# Mutating a nanobody against an SseB N-terminal domain protein

The target was an SseB protein N-terminal domain-containing protein from a marine sediment metagenome, possibly just one domain of the full protein.

Target sequence: MFSDAPELSKEDKINILSGFLPDPKHLLTITPATGFYAKFKDKQEKEVYIPLVAWAFLKNGDMYPLLYKHDNRSHFIAFAIDGFMAIVHVDDLPDEEEEEEYKTK

Starting nanobody: EVQLQASGGGLVQPGGSLRLSCAASGITSRGTFMSWYRQAPGKQREVVATILYGDITIYQDSVEGRFTISRDMAKNTVYLQMNSLKPEDTAVYFCNARDVSRNFEQYWGQGTQVTVSS

Structure prediction before any mutation:
């Protein structure tokens, strides 16, 4: 018996490109992504950094960075969101953009 | 340039143990994840174990509990301790690095043969 990892269907591939995880049977695990951010350029051409909530690992070896989108109240694959530029680690963030101060005093 | 050198393969009896090593050079990003893959004759290459930043480890179901991935940060070396080896673990084992900060670019080392046979 050779590898039992199921092949991604055409529908699964389309979902991934649209930012959704494939059928759960393809998932190996979800793990913490502490310290990693997705870098975006918003509609005003400003660079924004959003923390990843997790990594999704597939049985076939693929991995995807996950964000939580409050507008949709759902998790999305970071690179499928408009304006995506890169994944960065917190130690590589610029000092003045280390994080937006989400202070709610 | 990223270079990976895998070693430690060999011939072992069922139930035996081996420890694979992957010496890495040229790693410049904290977003570089290290994995072991294997490929048996006539089969596709499959992921066996991955170690993430912060030493989070992930295993394929068939090896969990028997294999352990670890790393020595000072030596830039990743290890795969393989215990309770079975004939189905026979394969060429490859070390892989993936840099998520560079569009998930992958780097591959040369393979090392592991043969589990009576």
């Amino acid at each position: 018996m050779f590898s039992d990892a199921p092949e991604l269907s055409k529908e699964d591939k389309i979902n991934i490109l649209s930012g959704f995880l494939p059928d759960p049977k393809h998932l190996l695990t979800i793990t913490p992504a502490t310290g990693f951010y997705a870098k975006f350029k918003d509609k005003q051409e400003k660079e924004v950094y959003i923390p990843l909530v997790a990594w999704a690992f597939l049985k076939n070896g693929d991995m995807y960075p996950l964000l939580y989108k409050h507008d949709n109240r759902s998790h999305f694959i970071a690179f499928a969101i408009d304006g995506f530029m890169a994944i960065v680690h917190v130690d590589d963030l610029p000092d003045e953009e280390e994080e937006e101060e989400y202070k709610t005093k | 340039e990223v270079q990976l050198q895998a070693s430690g393969g060999g011939l072992v009896q069922p139930g035996g143990s081996l420890r694979l090593s992957c010496a890495a050079s040229g790693i410049t990003s904290r977003g570089t994840f290290m994995s072991w893959y294997r490929q048996a004759p006539g089969k596709q290459r499959e992921v066996v174990a991955t170690i993430l930043y912060g030493d989070i480890t992930i295993y394929q179901d068939s090896v969990e509990g028997r294999f352990t991935i670890s790393r020595d940060m000072a030596k830039n070396t990743v290890y795969l301790q393989m215990n309770s080896l079975k004939p189905e673990d026979t394969a060429v084992y490859f070390c892989n690095a993936r840099d998520v900060s560079r569009n998930f670019e992958q780097y591959w080392g040369q393979g090392t043969q592991v043969t589990v046979s009576s």

The site was built mostly from the target's strands. Phe36, Trp55, Phe57, Met63 and Ile87 offered a hydrophobic surface, with Leu28, Thr29 and Thr31 toward one edge and His89 and the acidic Asp91 and Asp92 toward another. All three of the nanobody's CDR loops reached it.

Every structure here was computed, and every change in binding reflects a model's assessment of the interface rather than a measurement. Each step mutated the template, meaning the best nanobody so far. Residues are numbered sequentially along each chain, without an antibody numbering scheme.

## The acidic edge and the CDR3 contacts

Step 1 combined R30S in CDR1 with Y53R in CDR2. The binder's Arg30 had lain against the target's His89 and formed salt bridges with Asp91 and Asp92, while Tyr53 had packed on target Phe36 and His89. The variant was a much poorer predicted binder. The model could not place it reliably, so there were no new contacts to read. Changing both residues facing this edge may have unsettled it.

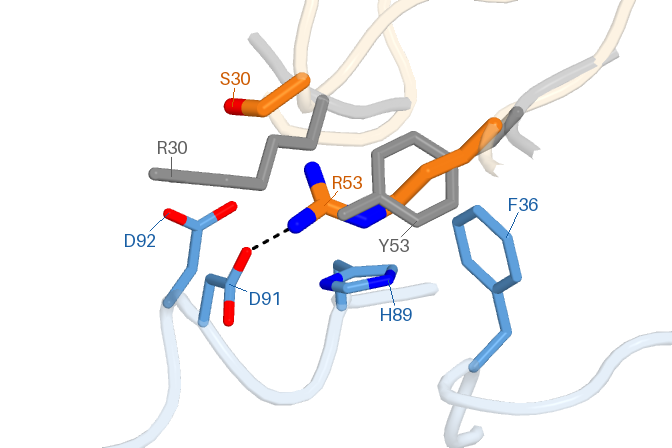
R30S and Y53R near target Phe36, His89, Asp91 and Asp92, with old side chains in gray, new ones in orange and target residues in blue. The close-ups each come from a single predicted structure, whose polar contacts are dashed; the text goes by what most predictions agree on, which may be fewer bonds.

Step 2 made R30S, I56K, V100I and F104L. The binder's Ile56 had only grazed target Thr31 and Pro32. In CDR3, Val100 and Phe104 had both rested on target Trp55, Met63 and Ile87, with Phe104 also reaching Pro65. The set was predicted to be damaging. With no dependable pose and three loops altered, the cause stayed unclear.

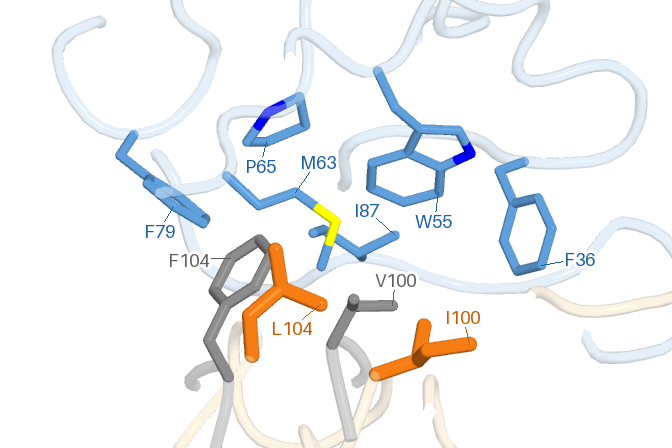
F104L and V100I among target Trp55, Met63, Pro65 and Ile87.

Step 3 paired R30S with I56R, replacing the arginine beside the target's aspartates and the isoleucine near its Thr31 and Pro32. This was predicted to be severely damaging, and the binding mode was unresolved. A long, charged side chain may suit the uncharged surface near binder position 56 poorly, though it was not tested alone.

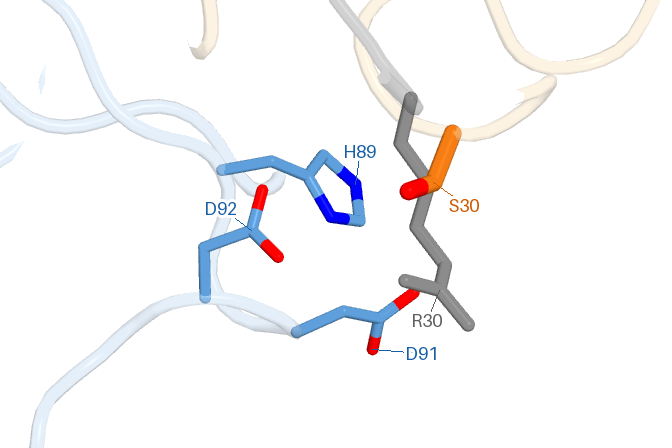
R30S beside target His89, Asp91 and Asp92.

Step 4 tried just V100I and F104L, at the CDR3 residues covering target Trp55, Met63 and Ile87. The result was a poorer predicted binder with no trustworthy pose. Both swaps preserved hydrophobicity, so shape may have mattered: isoleucine adds a carbon to valine, and leucine lacks phenylalanine's broad, flat face.

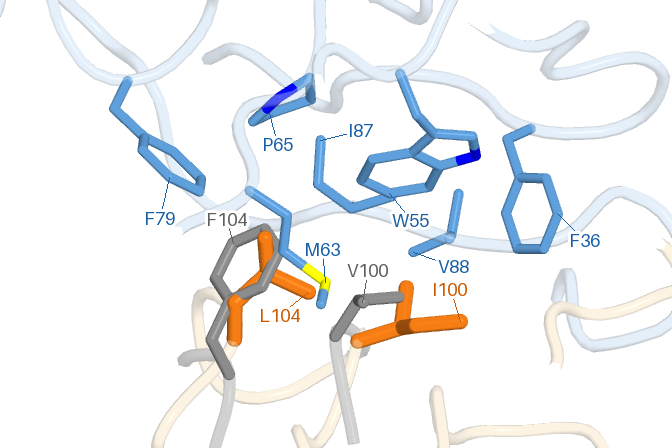
F104L and V100I with target Trp55, Met63, Pro65, Phe79 and Ile87.

## CDR2 along the target's strands

Step 5 brought G31R, Y53F, I56L and I58Y. The binder's Gly31 had brushed target Phe36, Tyr53 had met Phe36 and His89, and Ile56 had skimmed Thr31 and Pro32. Ile58 had packed on target Leu28, Thr29, Thr31 and Phe57. Heavy damage was predicted, and the complex could not be modelled with confidence. Arginine and tyrosine are much larger than the residues they replaced, making crowding plausible.

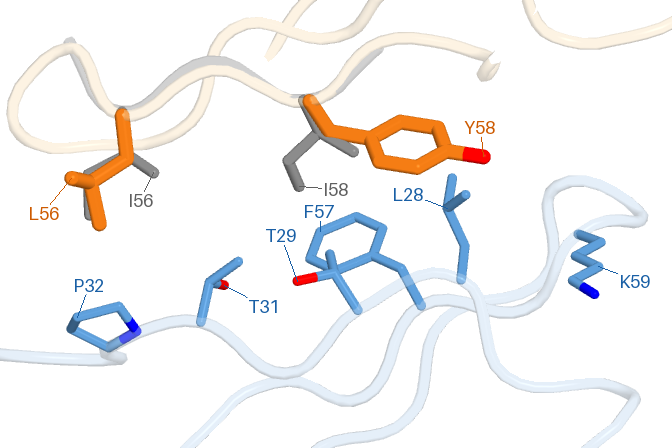
I58Y and I56L laid onto the template's pose, near target Leu28, Thr29, Thr31, Pro32 and Phe57.

In step 6, I56V and Y59L changed two lightly engaged binder residues, Ile56 by target Thr31 and Pro32 and Tyr59 by target Leu28. The pair gave a poorer predicted binder whose position was uncertain. Such faint starting contacts did not explain the loss.

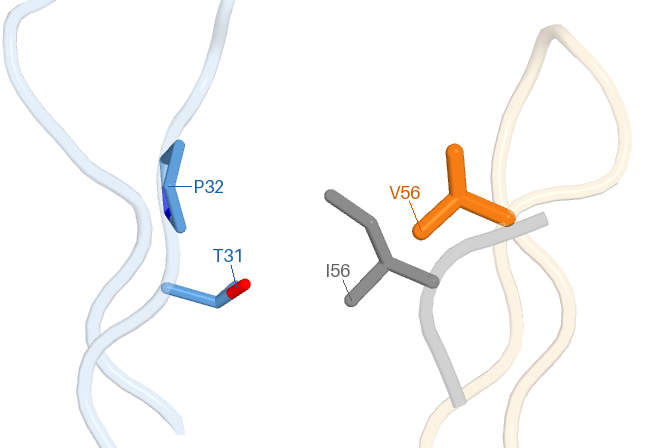
I56V next to target Thr31 and Pro32.

Step 7 introduced S29P, Y53F, I58A and V100I. The binder's Ser29 had no steady partner, whereas Tyr53 had touched target Phe36 and His89, Ile58 the patch around Leu28, and Val100 the patch around Trp55. The variant was a far poorer predicted binder and lacked a reliable pose. Alanine may have been too short to fill the space at 58, and proline could have constrained CDR1.

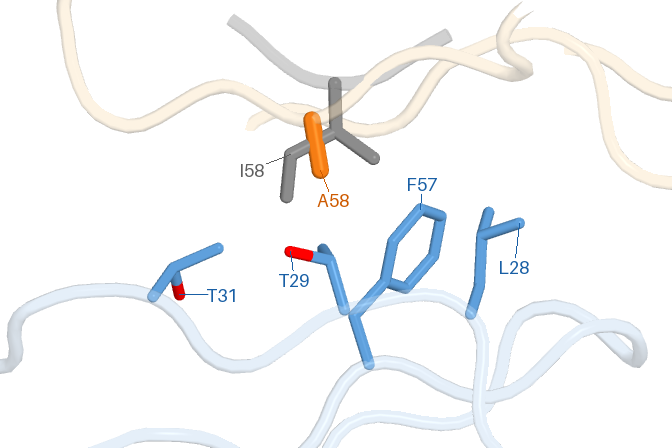
I58A facing target Leu28, Thr29, Thr31 and Phe57.

## The aromatic center and its surroundings

Step 8 coupled Y53I, at the tyrosine against target Phe36 and His89, with R98P. The binder's Arg98 had packed on target Met63 and hydrogen-bonded to the backbone of Gly61. The mutations were predicted to be very damaging, leaving no credible docked structure. Proline cannot donate that hydrogen bond and might also have distorted CDR3.

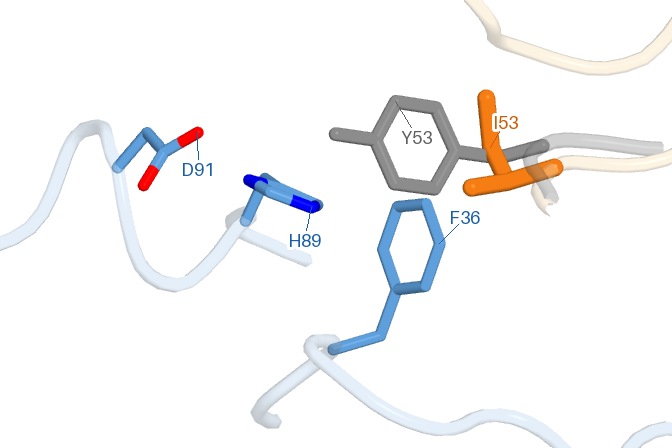
Y53I laid onto the template's pose, with target Phe36, His89 and Asp91.

Step 9 made F33I and L52S. The binder's Phe33 had nestled against target Phe36, Trp55 and Met63, and Leu52 against target Phe57. A much poorer predicted binder resulted, again without a settled orientation. Removing a ring from this aromatic cluster was a likely cost, although the serine could have contributed.

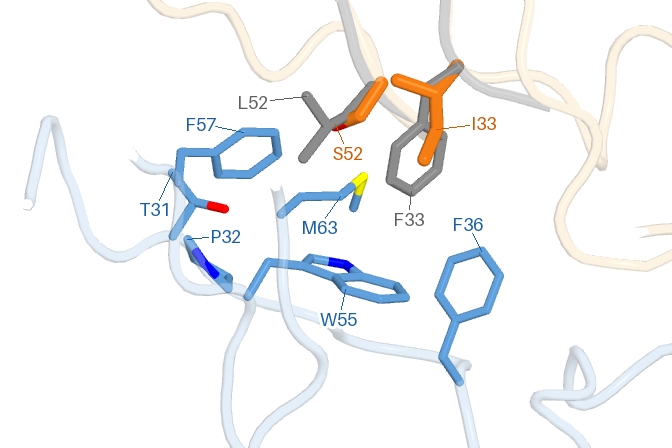
F33I and L52S laid onto the template's pose, beside target Phe36, Trp55, Phe57 and Met63.

Step 10 changed the same two residues over the target's aromatic cluster, this time with F33L and L52V. These too were predicted to be highly damaging, and no pose was secure. Keeping both positions hydrophobic had not helped. The common loss of Phe33 suggested that its ring mattered, but position 52 had shrunk both times as well.

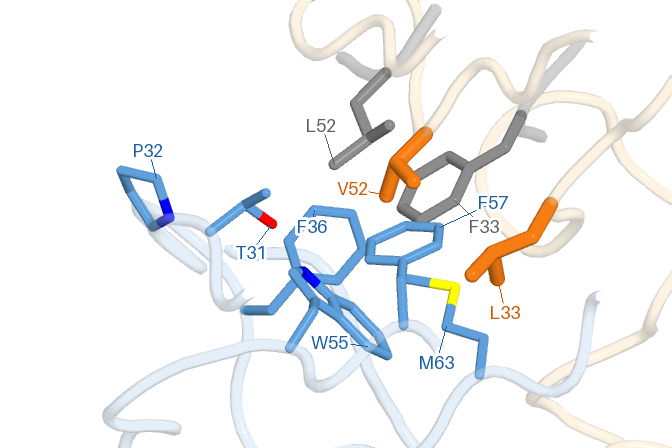
L52V and F33L with target Phe36, Trp55, Phe57 and Met63.

Step 11 combined G31L, Y53F, S101R and E105Q. The binder's Gly31 and Tyr53 had both met target Phe36, Ser101 had just reached target Ile87, and Glu105 had no consistent contact. The prediction was for a far poorer binder, with no firm placement. Added bulk at 31 or 101 may have obstructed the approach.

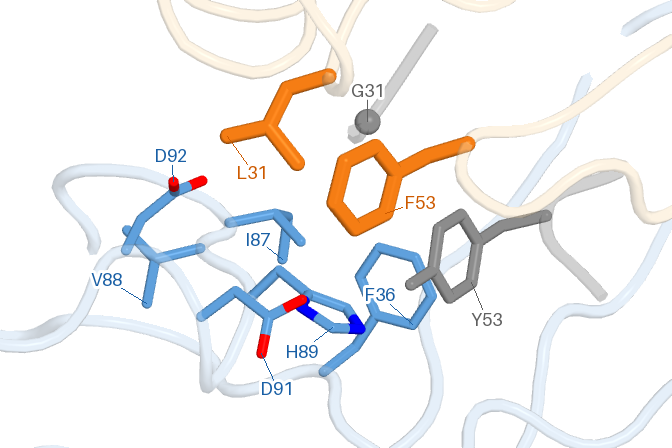
Y53F and G31L near target Phe36, Ile87, His89 and Asp91.

## CDR1 and the edges of the site

Step 12 made R30S, G31D and T32Q in CDR1, plus V100I. The binder's Arg30 had paired with the target's aspartates, Gly31 had grazed Phe36, Thr32 had no stable partner, and Val100 had sat on Trp55, Met63 and Ile87. Severe damage was predicted, and the pose was indeterminate. Losing a positive charge and adding a negative one near an acidic edge could have caused repulsion.

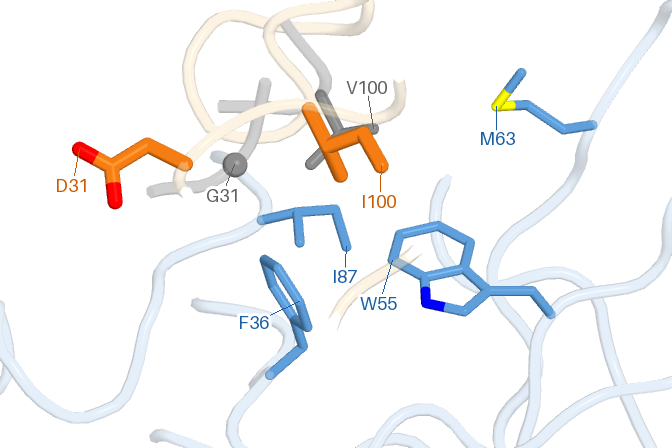
V100I and G31D with target Phe36, Trp55, Met63 and Ile87.

Step 13 joined R30V to I58Y, replacing the arginine at target His89, Asp91 and Asp92 and the isoleucine on the Leu28 patch. This was a much poorer predicted binder, which the model could not dock convincingly. Valine offers the aspartates no polar group, and tyrosine may have been too large at 58, as in step 5.

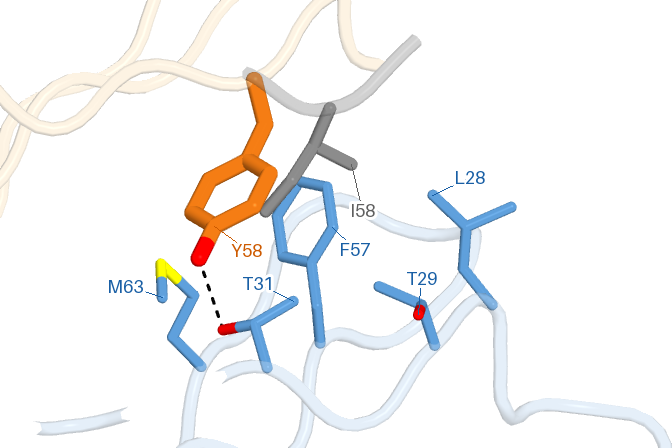
I58Y against target Leu28, Thr29, Thr31 and Phe57.

Step 14 brought S29N, R30S, T32V and I58V. The binder's Ser29 and Thr32 had lacked steady contacts, Arg30 had held its salt bridges, and Ile58 had covered target Leu28, Thr29, Thr31 and Phe57. The set was predicted to be advantageous, and all four mutations entered the template.

Ser30 still packed on target His89 and made a backbone hydrogen bond with Asp92, which Asn29 lightly touched. Val32 had no steady contact, and Val58 kept target Leu28, Thr29 and Phe57 while releasing Thr31. The Arg30 salt bridges were therefore dispensable in this setting. Because R30S had also appeared in poorer variants, its neighbors may have helped CDR1 settle, but no mutation could take individual credit.

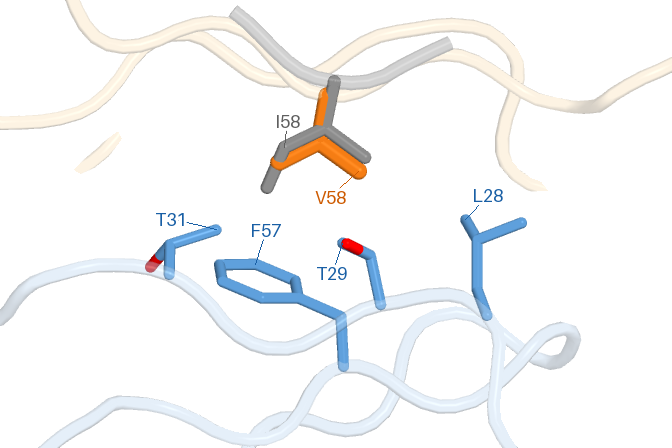
I58V with target Leu28, Thr29, Thr31 and Phe57.

## Contacts around Phe57 and Asp91

Step 15 made T50V, R98F, V100I and S101L. The binder's Thr50 had packed on target Phe57, Arg98 had engaged Gly61 and Met63, Val100 had lain on the Trp55 patch, and Ser101 had skimmed Ala86 and Ile87. The variant was a far poorer predicted binder, without a dependable pose. Three larger hydrophobic or aromatic replacements in CDR3 may have fitted badly and removed useful polar groups.

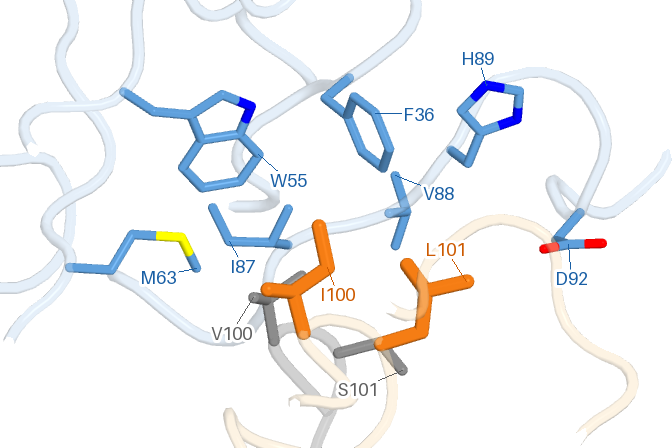
V100I and S101L near target Trp55, Met63, Ile87 and His89.

Step 16 paired L52T with Y53R. In this template, Leu52 had packed on target Trp55 and Phe57, while Tyr53 had touched target Phe36 and His89 and hydrogen-bonded to Asp91. The result was a better predicted binder and became the template.

Arg53 kept the packing and formed a salt bridge with target Asp91. Thr52 only brushed target Phe57, which the binder's Phe33 now reached. Binder Arg98 exchanged its hydrogen bond to target Gly61 for a salt bridge with Asp62, and Val100 lost target Met63. Charge pairing plausibly helped, but context evidently mattered, since Ser30 and Arg53 had fared badly together in step 1.

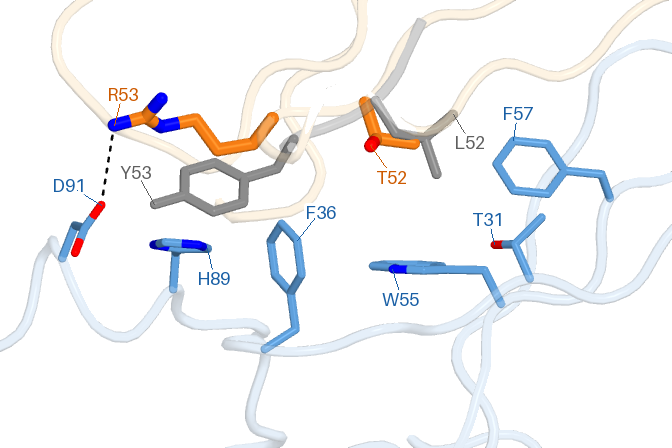
Y53R and L52T with target Phe36, Trp55, Phe57, His89 and Asp91.

Step 17 tried T50I and R53F, replacing the threonine on target Phe57 and the arginine on Phe36, His89 and Asp91. The pair was predicted to be tolerated, with essentially no change, so the template stayed. Both new residues retained the packing. The salt bridge disappeared, as did binder Ser30's hydrogen bond to target Asp92, while Val100 regained target Met63. Hydrophobic contact may have offset the polar losses.

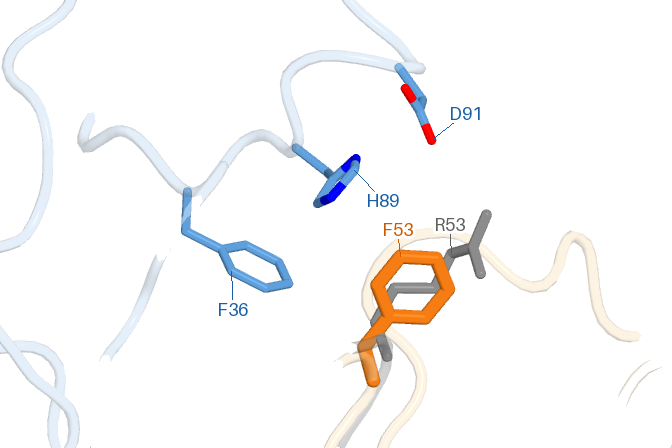
R53F beside target Phe36, His89 and Asp91.

Step 18 made T52A and Y59I. The binder's Thr52 had barely reached target Phe57, and Tyr59 had barely reached target Leu28. These mutations were predicted to be advantageous and were both carried forward.

Ala52 had no steady contact and Ile59 still only grazed target Leu28, so the benefit was probably indirect. The binder's Ile56 moved from target Pro32 onto Phe36 and Phe57, and Gln60 gained a hydrogen bond to the backbone of target Lys59. Meanwhile, binder Arg53 left target Phe36, and Arg98 lost its salt bridge. Smaller side chains may have let CDR2 reseat on the aromatic surface.

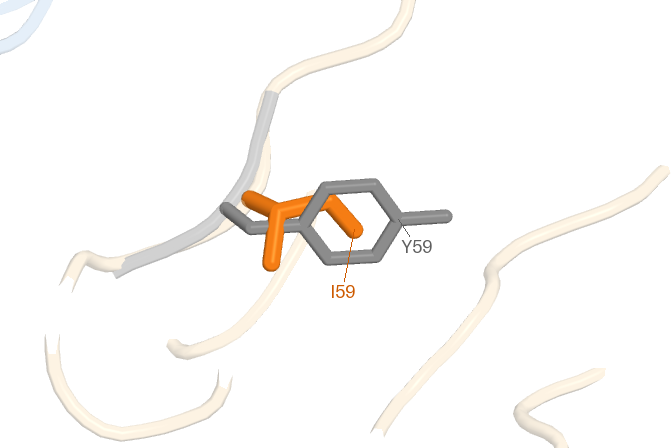
Y59I, with no target residue close enough to be drawn.

Step 19 combined S30L, I56V, V58D and I59S. The binder's Ser30 had engaged target His89 and Asp92, and Ile56 had packed on Thr31, Phe36 and Phe57. Val58 had covered target Leu28, Thr29 and Phe57, with Ile59 brushing Leu28. The set was predicted to be severely damaging and yielded no reliable pose. Aspartate would put a charge against a largely nonpolar patch, while valine at 56 might fall short of the rings.

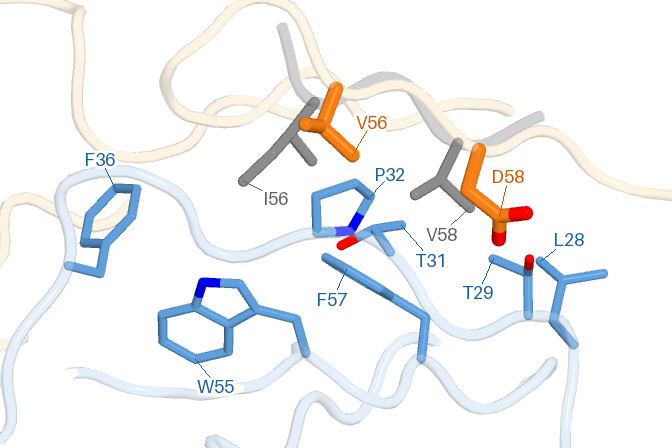
I56V and V58D laid onto the template's pose, near target Leu28, Thr29, Thr31, Phe36 and Phe57.

## The complex as a whole

The best design came from step 18 and carried S29N, R30S, T32V, L52A, Y53R, I58V and Y59I. It was a far better predicted binder than the starting nanobody, with a confidently modelled interface.

Final nanobody: EVQLQASGGGLVQPGGSLRLSCAASGITNSGVFMSWYRQAPGKQREVVATIARGDITVIQDSVEGRFTISRDMAKNTVYLQMNSLKPEDTAVYFCNARDVSRNFEQYWGQGTQVTVSS

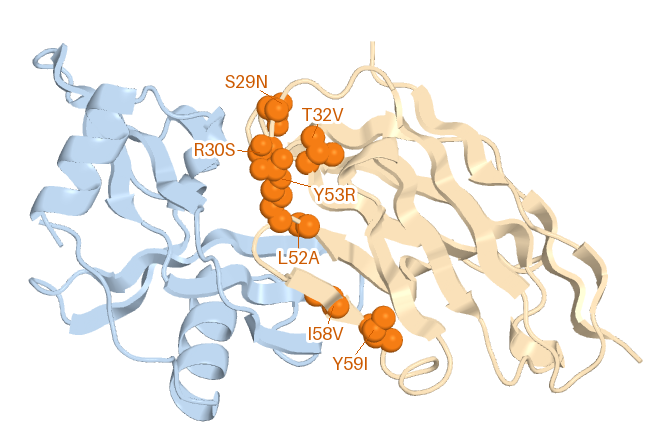
The whole final complex, with the target in pale blue, the binder in pale orange and side chains that differ from the start as orange spheres.

## What this target wants from a binder

The predictions favored close hydrophobic packing at the center. The binder's Phe33 covered target Phe36, Trp55, Phe57 and Met63. Val100 and Phe104 shared target Trp55, Met63 and Ile87, with Phe104 extending to Pro65 and Phe79, and Arg98 also leaned on Met63. Every variant that altered these binder positions was predicted to be poorer, although none was changed alone.

In CDR2, the predictions favored isoleucine at 56 and a compact, branched side chain such as valine at 58, together covering target Leu28, Thr29, Thr31, Phe36 and Phe57. Position 52 could be as small as alanine.

At the edges, the favored design placed Ser30 by target His89 and Asp92 and Arg53 by Asp91, though phenylalanine at 53 was tolerated alongside T50I. In the binder's framework, Gln60 and Asp61 made polar contacts with target Lys59, and Val47 packed on target Gly61.

The predictions argued against losing the rings at binder positions 33 and 104, enlarging Gly31, Val100 or Ser101, putting charge at 56 or 58, or making 58 very large or very small. Those cautions all came from combined mutations, and the same substitution could fare differently with different neighbors.